Mutations in a nanobody against an FCP1 homology domain

The target was an FCP1 homology domain-containing protein from Cytophagales.

Target sequence: MTKTLLILDLDETLIHASEEPIPELTPDFVLWKHYHVYKRPFLEEFIQICQQYFELAIWSSATSDYVNKIVKEILPKDIELSFVWSRKKCTYATYPINYLESSGLAYDHYSLPRVWFKKLYKVKKRGYSLDKVLIVDNSPEKLFYNYGNAIYVEDFTGDTNDQELMFLSKYLPTLHAVENVRVLEKRGWKTTVNK

Starting nanobody, numbered sequentially along the chain: EVQLVESGGGLVQPGGSLRLSCAASGGTPNIIFMGWFRQAPGKEREFVAAISLSGRSTAYADSVKGRFTISADNSKNTAYLQMNSLKPEDTAVYYCAKHAIYKAADWGQGTLVTVSS

All structures and outcomes described here were computed, and none was measured in an experiment.

The first variant changed Ile51 to Gln, Ser54 to Thr and Ser57 to Asp, all in CDR2. Predicted binding was essentially unchanged. Position 51 only grazed target Phe42 with either side chain. Asp57 kept the serine's hydrogen bond to the backbone of Phe42 and added packing on target Pro41, but placed a negative charge near target Glu45. Both Thr54 and the binder's Ser52 lost hydrogen bonds to that glutamate, while binder Arg56 gained a salt bridge with target Asp28. Gains and losses may have cancelled, and the starting design remained the template, the best design so far.

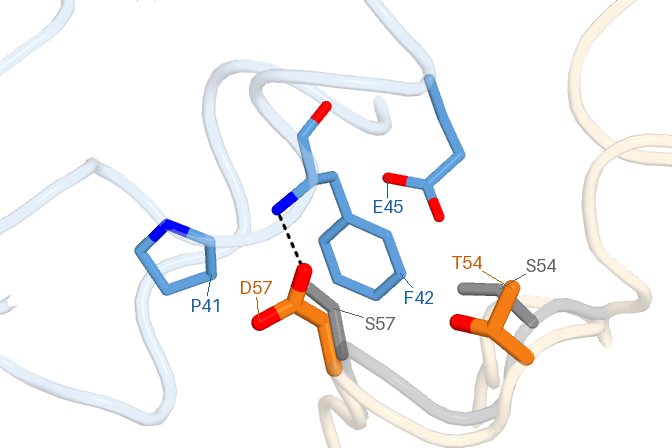
Ser57 to Asp and Ser54 to Thr beside target Pro41, Phe42 and Glu45, with old side chains in gray, new ones in orange and target residues in blue. The close-ups each come from a single predicted structure, whose polar contacts are dashed; the text follows the consensus of the predictions, so the two can differ.

Ser57 was then mutated to Ile on its own, and predicted binding was greatly reduced. The variant could not be placed on the target with confidence. Serine had packed on target Phe42 and hydrogen-bonded to its backbone. A branched hydrocarbon side chain offers no polar group to a backbone, which suggested that this edge of the target loop needed a polar partner.

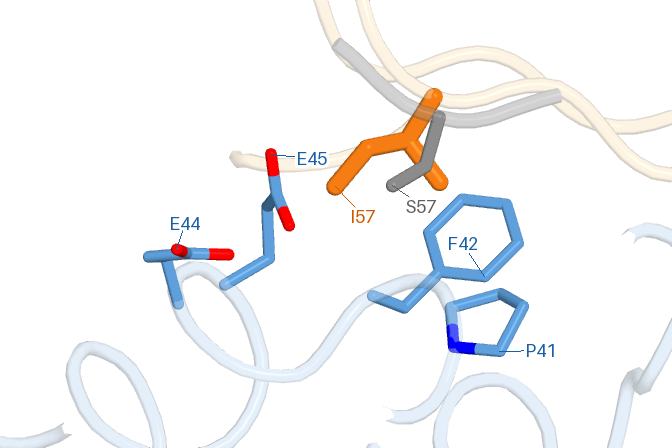
Ser57 to Ile, laid onto the template's pose, near target Pro41, Phe42, Glu44 and Glu45.

Changing Tyr102 to Asp in CDR3 improved predicted binding. The tyrosine had hydrogen-bonded to target Tyr53 and packed against it, Pro173 and Thr174, whereas the aspartate scarcely reached Tyr53. The contacts did not explain the gain, though they showed that the aromatic ring was dispensable. This variant became the template.

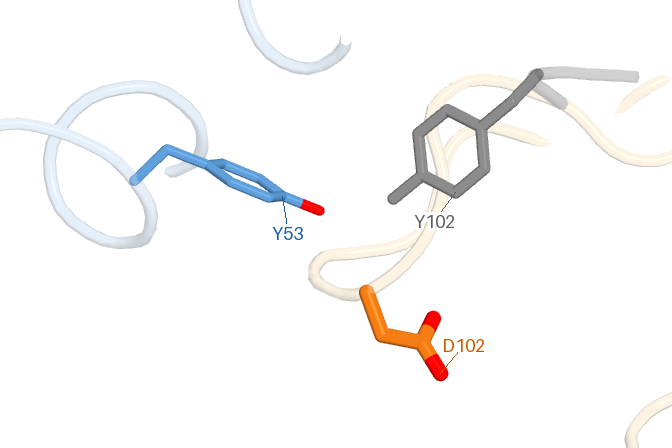
Tyr102 to Asp near target Tyr53, with the old binder laid onto the new pose.

With Phe33 changed to Pro in CDR1, predicted binding was sharply reduced, and no reliable complex emerged. The phenylalanine had sat centrally, against target Phe42, Glu45, Ile49, Met166 and Ser169. Proline is short, restricts the backbone and lacks an amide hydrogen, so it may have both emptied this largely hydrophobic site and distorted the binder.

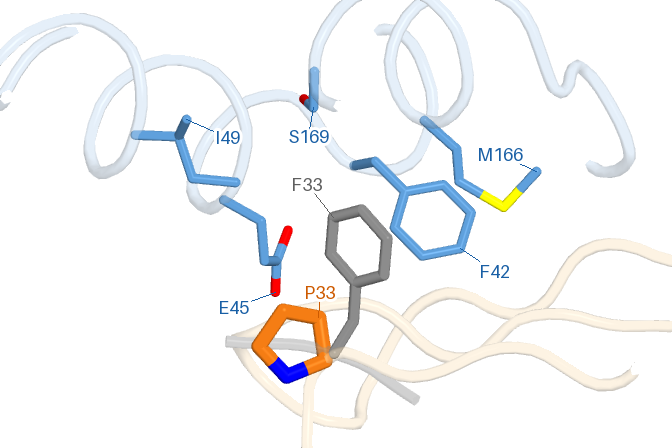
Phe33 to Pro, laid onto the template's pose, among target Phe42, Glu45, Ile49, Met166 and Ser169.

The mutation of Ala104 to Asp in CDR3 left predicted binding about the same. Neither side chain made a lasting contact with the target, so the added charge apparently found nothing to attract or repel. The template kept its alanine.

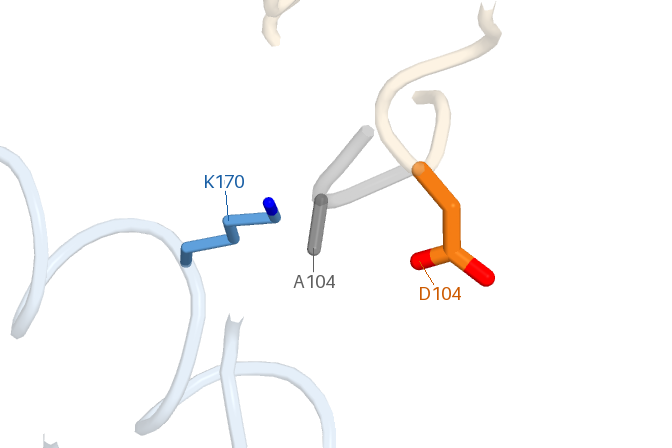
Ala104 to Asp, shown with target Lys170.

Another variant paired Ser52 to Asp in CDR2 with Ile101 to Val in CDR3. Predicted binding was strongly reduced, and the binder's position became uncertain. Ser52 had packed on target Phe42 and Glu45 and hydrogen-bonded to the latter, while Ile101 had only brushed target Gln52 and Tyr53. A carboxylate facing a glutamate seemed the likelier cause, although the mutations were not separated.

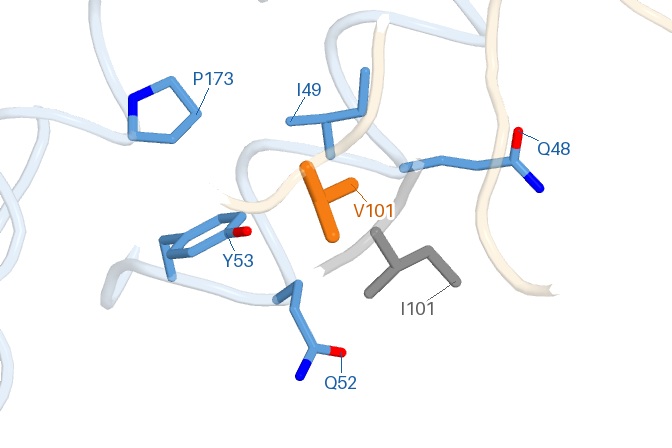
Ile101 to Val, laid onto the template's pose, near target Gln48, Ile49, Gln52, Tyr53 and Pro173.

Arg56 to His and Ser57 to Leu, made together in CDR2, greatly reduced predicted binding and gave no dependable pose. The arginine had formed a salt bridge with target Glu44, despite lying near the like charge of target Lys39. Histidine is shorter and mostly neutral, making it a poor substitute. Leucine, like isoleucine earlier, could not supply a side-chain hydrogen bond to the backbone of target Phe42. Either loss could have mattered.

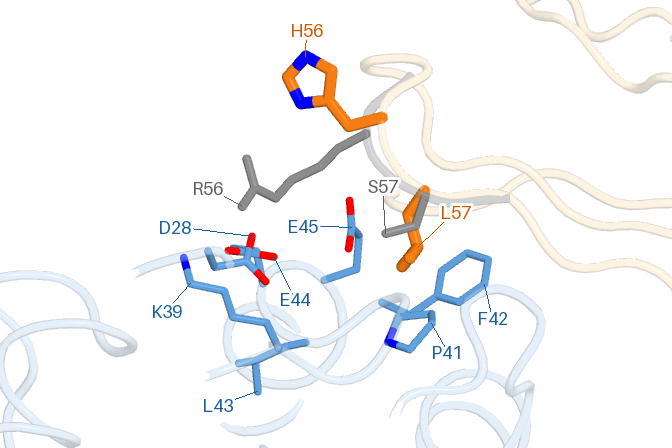
Arg56 to His and Ser57 to Leu, laid onto the template's pose, near target Asp28, Lys39 and the stretch from Pro41 to Glu45.

Ser52 to Asp was also combined with Asp102 to Gly. Predicted binding was heavily reduced, without a credible arrangement of the two proteins. Asp102 had hardly touched target Tyr53, although glycine could have loosened CDR3. The shared mutation in this variant and the earlier Asp52 variant strengthened the suspicion that an acid was poorly suited to face target Glu45.

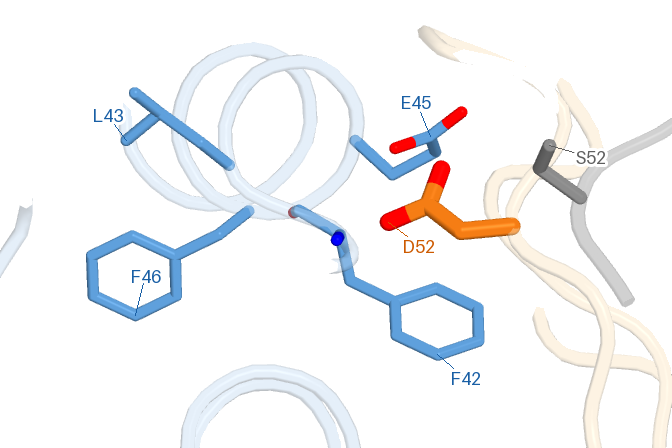
Ser52 to Asp, laid onto the template's pose, beside target Phe42, Leu43, Glu45 and Phe46.

When Phe33 was changed to Ile and Ser57 to Asn, predicted binding was improved. Ile33 still packed on target Phe42, Glu45 and Met166, but no longer reached Ile49 or Ser169. Asn57 preserved the hydrogen bond to the backbone of Phe42 and added packing on target Pro41, as aspartate had done, but without a negative charge near Glu45. The salt bridge from binder Arg56 to target Glu44 was lost. Neither mutation could be credited alone, but position 33 evidently did not need an aromatic ring. Both were carried into the new template.

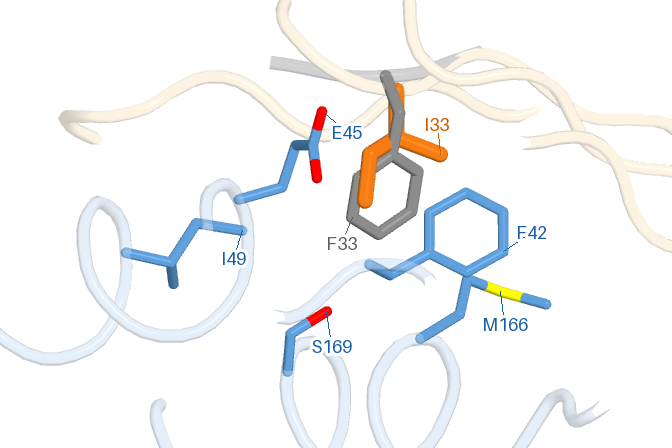
Phe33 to Ile among target Phe42, Glu45, Ile49, Met166 and Ser169.

A variant with Ile32 to Phe in CDR1, and Ala100 to Leu and Ile101 to Ser in CDR3, had much reduced predicted binding. Phe32 added target Gln48 to the isoleucine's contacts with Glu45 and Ile49. However, Leu100 made no consistent contact where alanine had grazed Ile49, and Ser101 gave up the packing on target Gln52. The binder's framework also loosened: Phe37 left target Phe167, Phe47 left Gln163, and the backbone of Tyr60 lost its hydrogen bond to Asn161. These distant losses suggested that the whole binder had shifted.

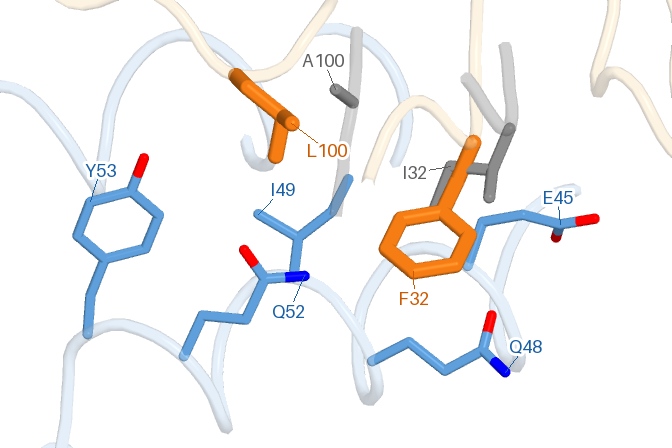
Ile32 to Phe and Ala100 to Leu, with target Glu45, Gln48, Ile49, Gln52 and Tyr53.

Ala100 to Leu was then made alone, and it greatly reduced predicted binding. The leucine only skimmed target Ile49 and Tyr53. Elsewhere, the backbone of binder Ile101 gained a hydrogen bond to Tyr53, and binder Trp107 packed on target Asn194. These contacts did not account for the decline. One possibility was that CDR3 needed a small residue here to keep its shape.

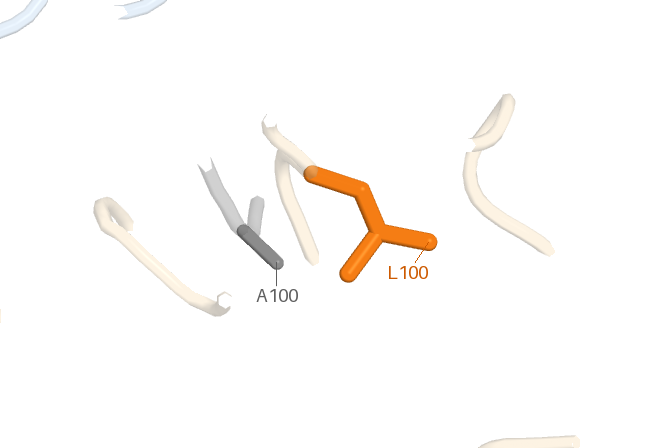
Ala100 to Leu, with no target residue close enough to be drawn.

Combining Ile32 to Phe with Ala100 to Leu left predicted binding far below that of the template. Phe32 again reached target Gln48. Leu100 now packed on target Met166 and Lys170, with a backbone hydrogen bond to the lysine, while binder Phe37 lost hold of target Phe167 and Asn194. The leucine had settled differently in each variant, consistent with a disturbed loop. Because it was so damaging alone, this result said little about Phe32.

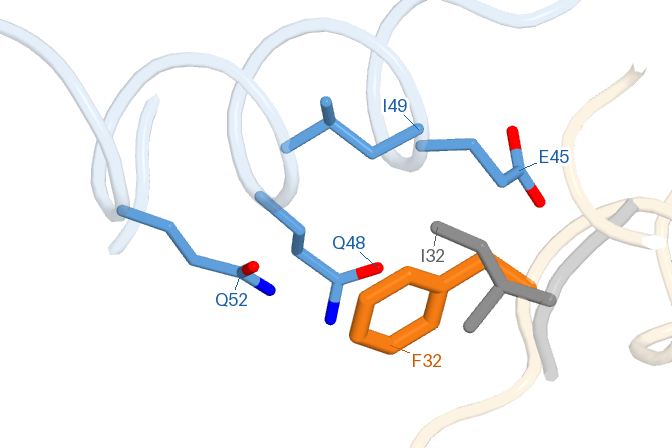
Ile32 to Phe against target Glu45, Gln48, Ile49 and Gln52.

Ile32 to Thr, Ser52 to Ile and Ala59 to Asp together caused a steep reduction in predicted binding, with no trustworthy pose. Threonine offered less hydrophobic surface to target Ile49. Isoleucine added bulk where Ser52 had fitted against target Phe42 and Glu45, so size as well as charge might have mattered there. Aspartate put a charge where Ala59, in CDR2, had packed on target Phe42 and Gln163. The effects could not be disentangled.

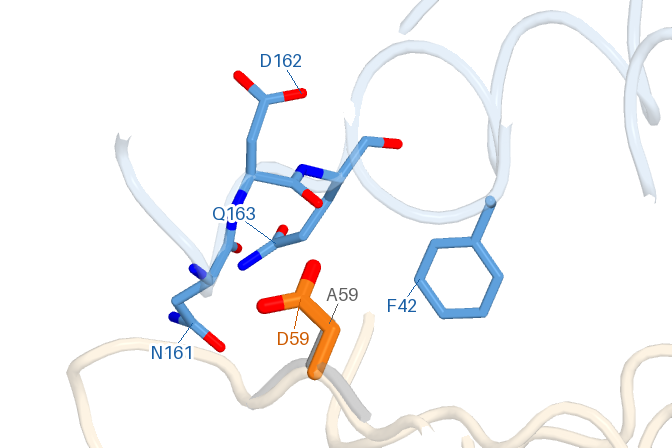
Ala59 to Asp, laid onto the template's pose, near target Phe42, Asn161, Asp162 and Gln163.

A further variant carried Asn30 to Ser and Ile32 to Phe in CDR1, with His99 to Asn in CDR3. Its predicted binding was improved. Position 30 had no stable contact before or after, and Phe32 spread across target Glu45, Gln48 and Ile49. His99 had simply packed on target Lys170, whereas Asn99 kept that contact and hydrogen-bonded to target Ser169 and the backbone of Met166. Its compact amide, able to donate and accept hydrogen bonds, seemed well matched to this helix. Binder Arg56 also regained its salt bridge with target Glu44, and Ile101 packed on target Ile49. The gain belonged to the combination, which became the template.

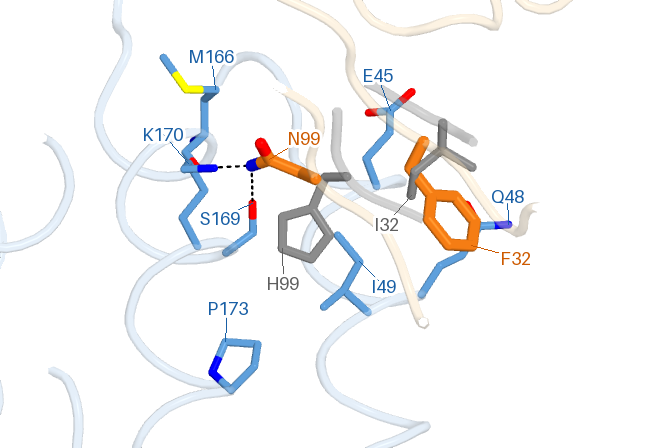
His99 to Asn and Ile32 to Phe, with target Glu45, Gln48, Ile49, Met166, Ser169 and Lys170.

Predicted binding was severely reduced by the combination of Ser52 to Asn, Asn99 to Asp and Ile101 to Ala, for which no convincing complex was found. Asn52 was neutral but larger than the serine lying against target Phe42 and Glu45. Asp99 lacked the amide that could donate a hydrogen bond to the backbone of target Met166, and Ala101 was probably too short to pack on target Ile49 and Gln52. Any of these could have contributed.

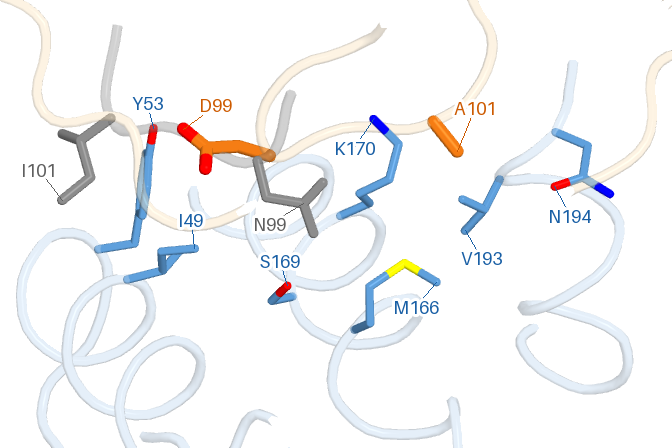
Ile101 to Ala and Asn99 to Asp, laid onto the template's pose, near target Ile49, Tyr53, Met166, Ser169 and Lys170.

Mutating Phe32 to Val and Ala59 to Asn also reduced predicted binding greatly and left the pose unresolved. Valine could hardly cover the stretch of target helix from Glu45 to Ile49 as the ring had done. Asparagine may have crowded the space that the alanine's methyl group occupied against target Phe42 and Gln163.

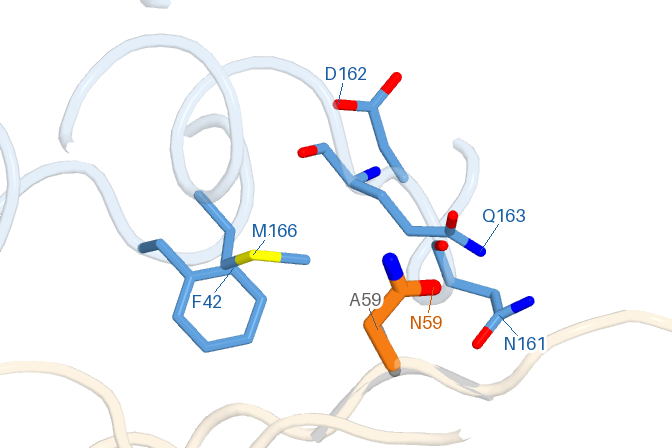
Ala59 to Asn, laid onto the template's pose, near target Phe42, Asn161, Asp162, Gln163 and Met166.

With Arg56 changed to Tyr and Ala59 to Gly, predicted binding was far weaker, and the binder again had no well-defined placement. Tyrosine could not replace the arginine's salt bridges with target Glu44 and Glu45, and glycine removed the methyl group that had packed on target Phe42 and Gln163. Both were plausible causes, and the template was retained.

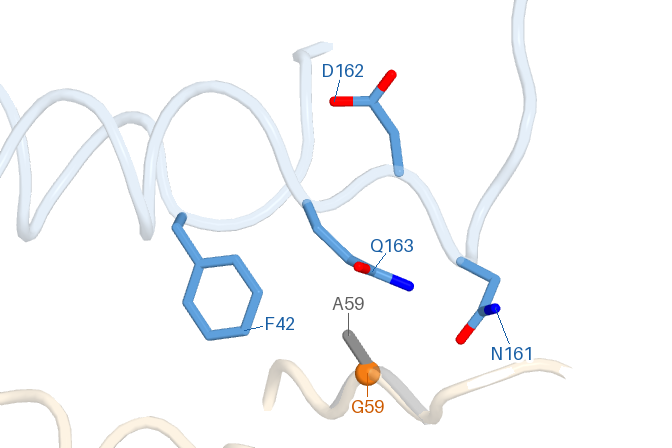
Ala59 to Gly, laid onto the template's pose, near target Phe42, Asn161, Asp162 and Gln163.

The best design overall therefore carried Asn30 to Ser, Ile32 to Phe, Phe33 to Ile, Ser57 to Asn, His99 to Asn and Tyr102 to Asp. Its predicted binding was greatly improved over the start, and its interface was modelled with confidence.

Final sequence: EVQLVESGGGLVQPGGSLRLSCAASGGTPSIFIMGWFRQAPGKEREFVAAISLSGRNTAYADSVKGRFTISADNSKNTAYLQMNSLKPEDTAVYYCAKNAIDKAADWGQGTLVTVSS

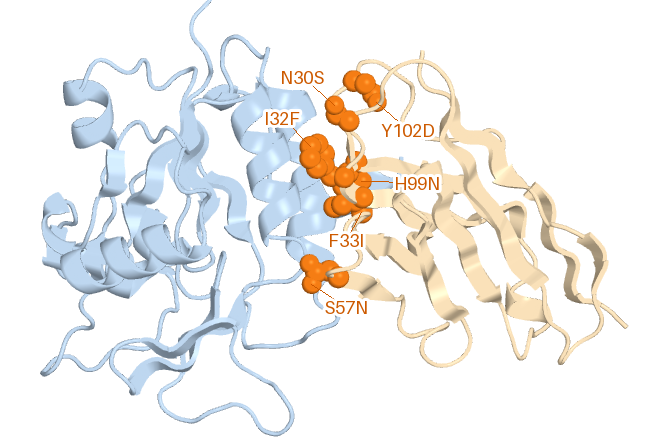
The whole final complex, with the target in pale blue, the binder in pale orange and the side chains that differ from the start as orange spheres.

The predictions favored a binder with a hydrophobic center. Binder Phe32 lay along the target helix at Gln48 and Ile49, Ile101 met Ile49 and Gln52, and Ile33 bridged Phe42 and Met166. Binder Ala50 and the framework residues Phe37 and Phe47, which were never varied, covered the patch around target Met166 and Phe167.

Around that center, the predictions favored neutral hydrogen-bonding groups and complementary charges. Binder Asn57 engaged the backbone of target Phe42, Ser54 met Glu45, and Asn99 engaged Ser169 and the backbone of Met166, while the backbone of Tyr60 bonded to target Asn161 and Gln163. Binder Arg56 paired with target Glu44 and Glu45, and Asp106 with target Lys170. The small binder residues Ser52, Ala59 and Ala100 appeared best left alone, although only Ala100 was varied in isolation. The clearest things to avoid were proline at binder position 33, a branched hydrophobic side chain at 57 and leucine at 100, and the predictions also leaned against an acid at 52 and the loss of the positive charge at 56.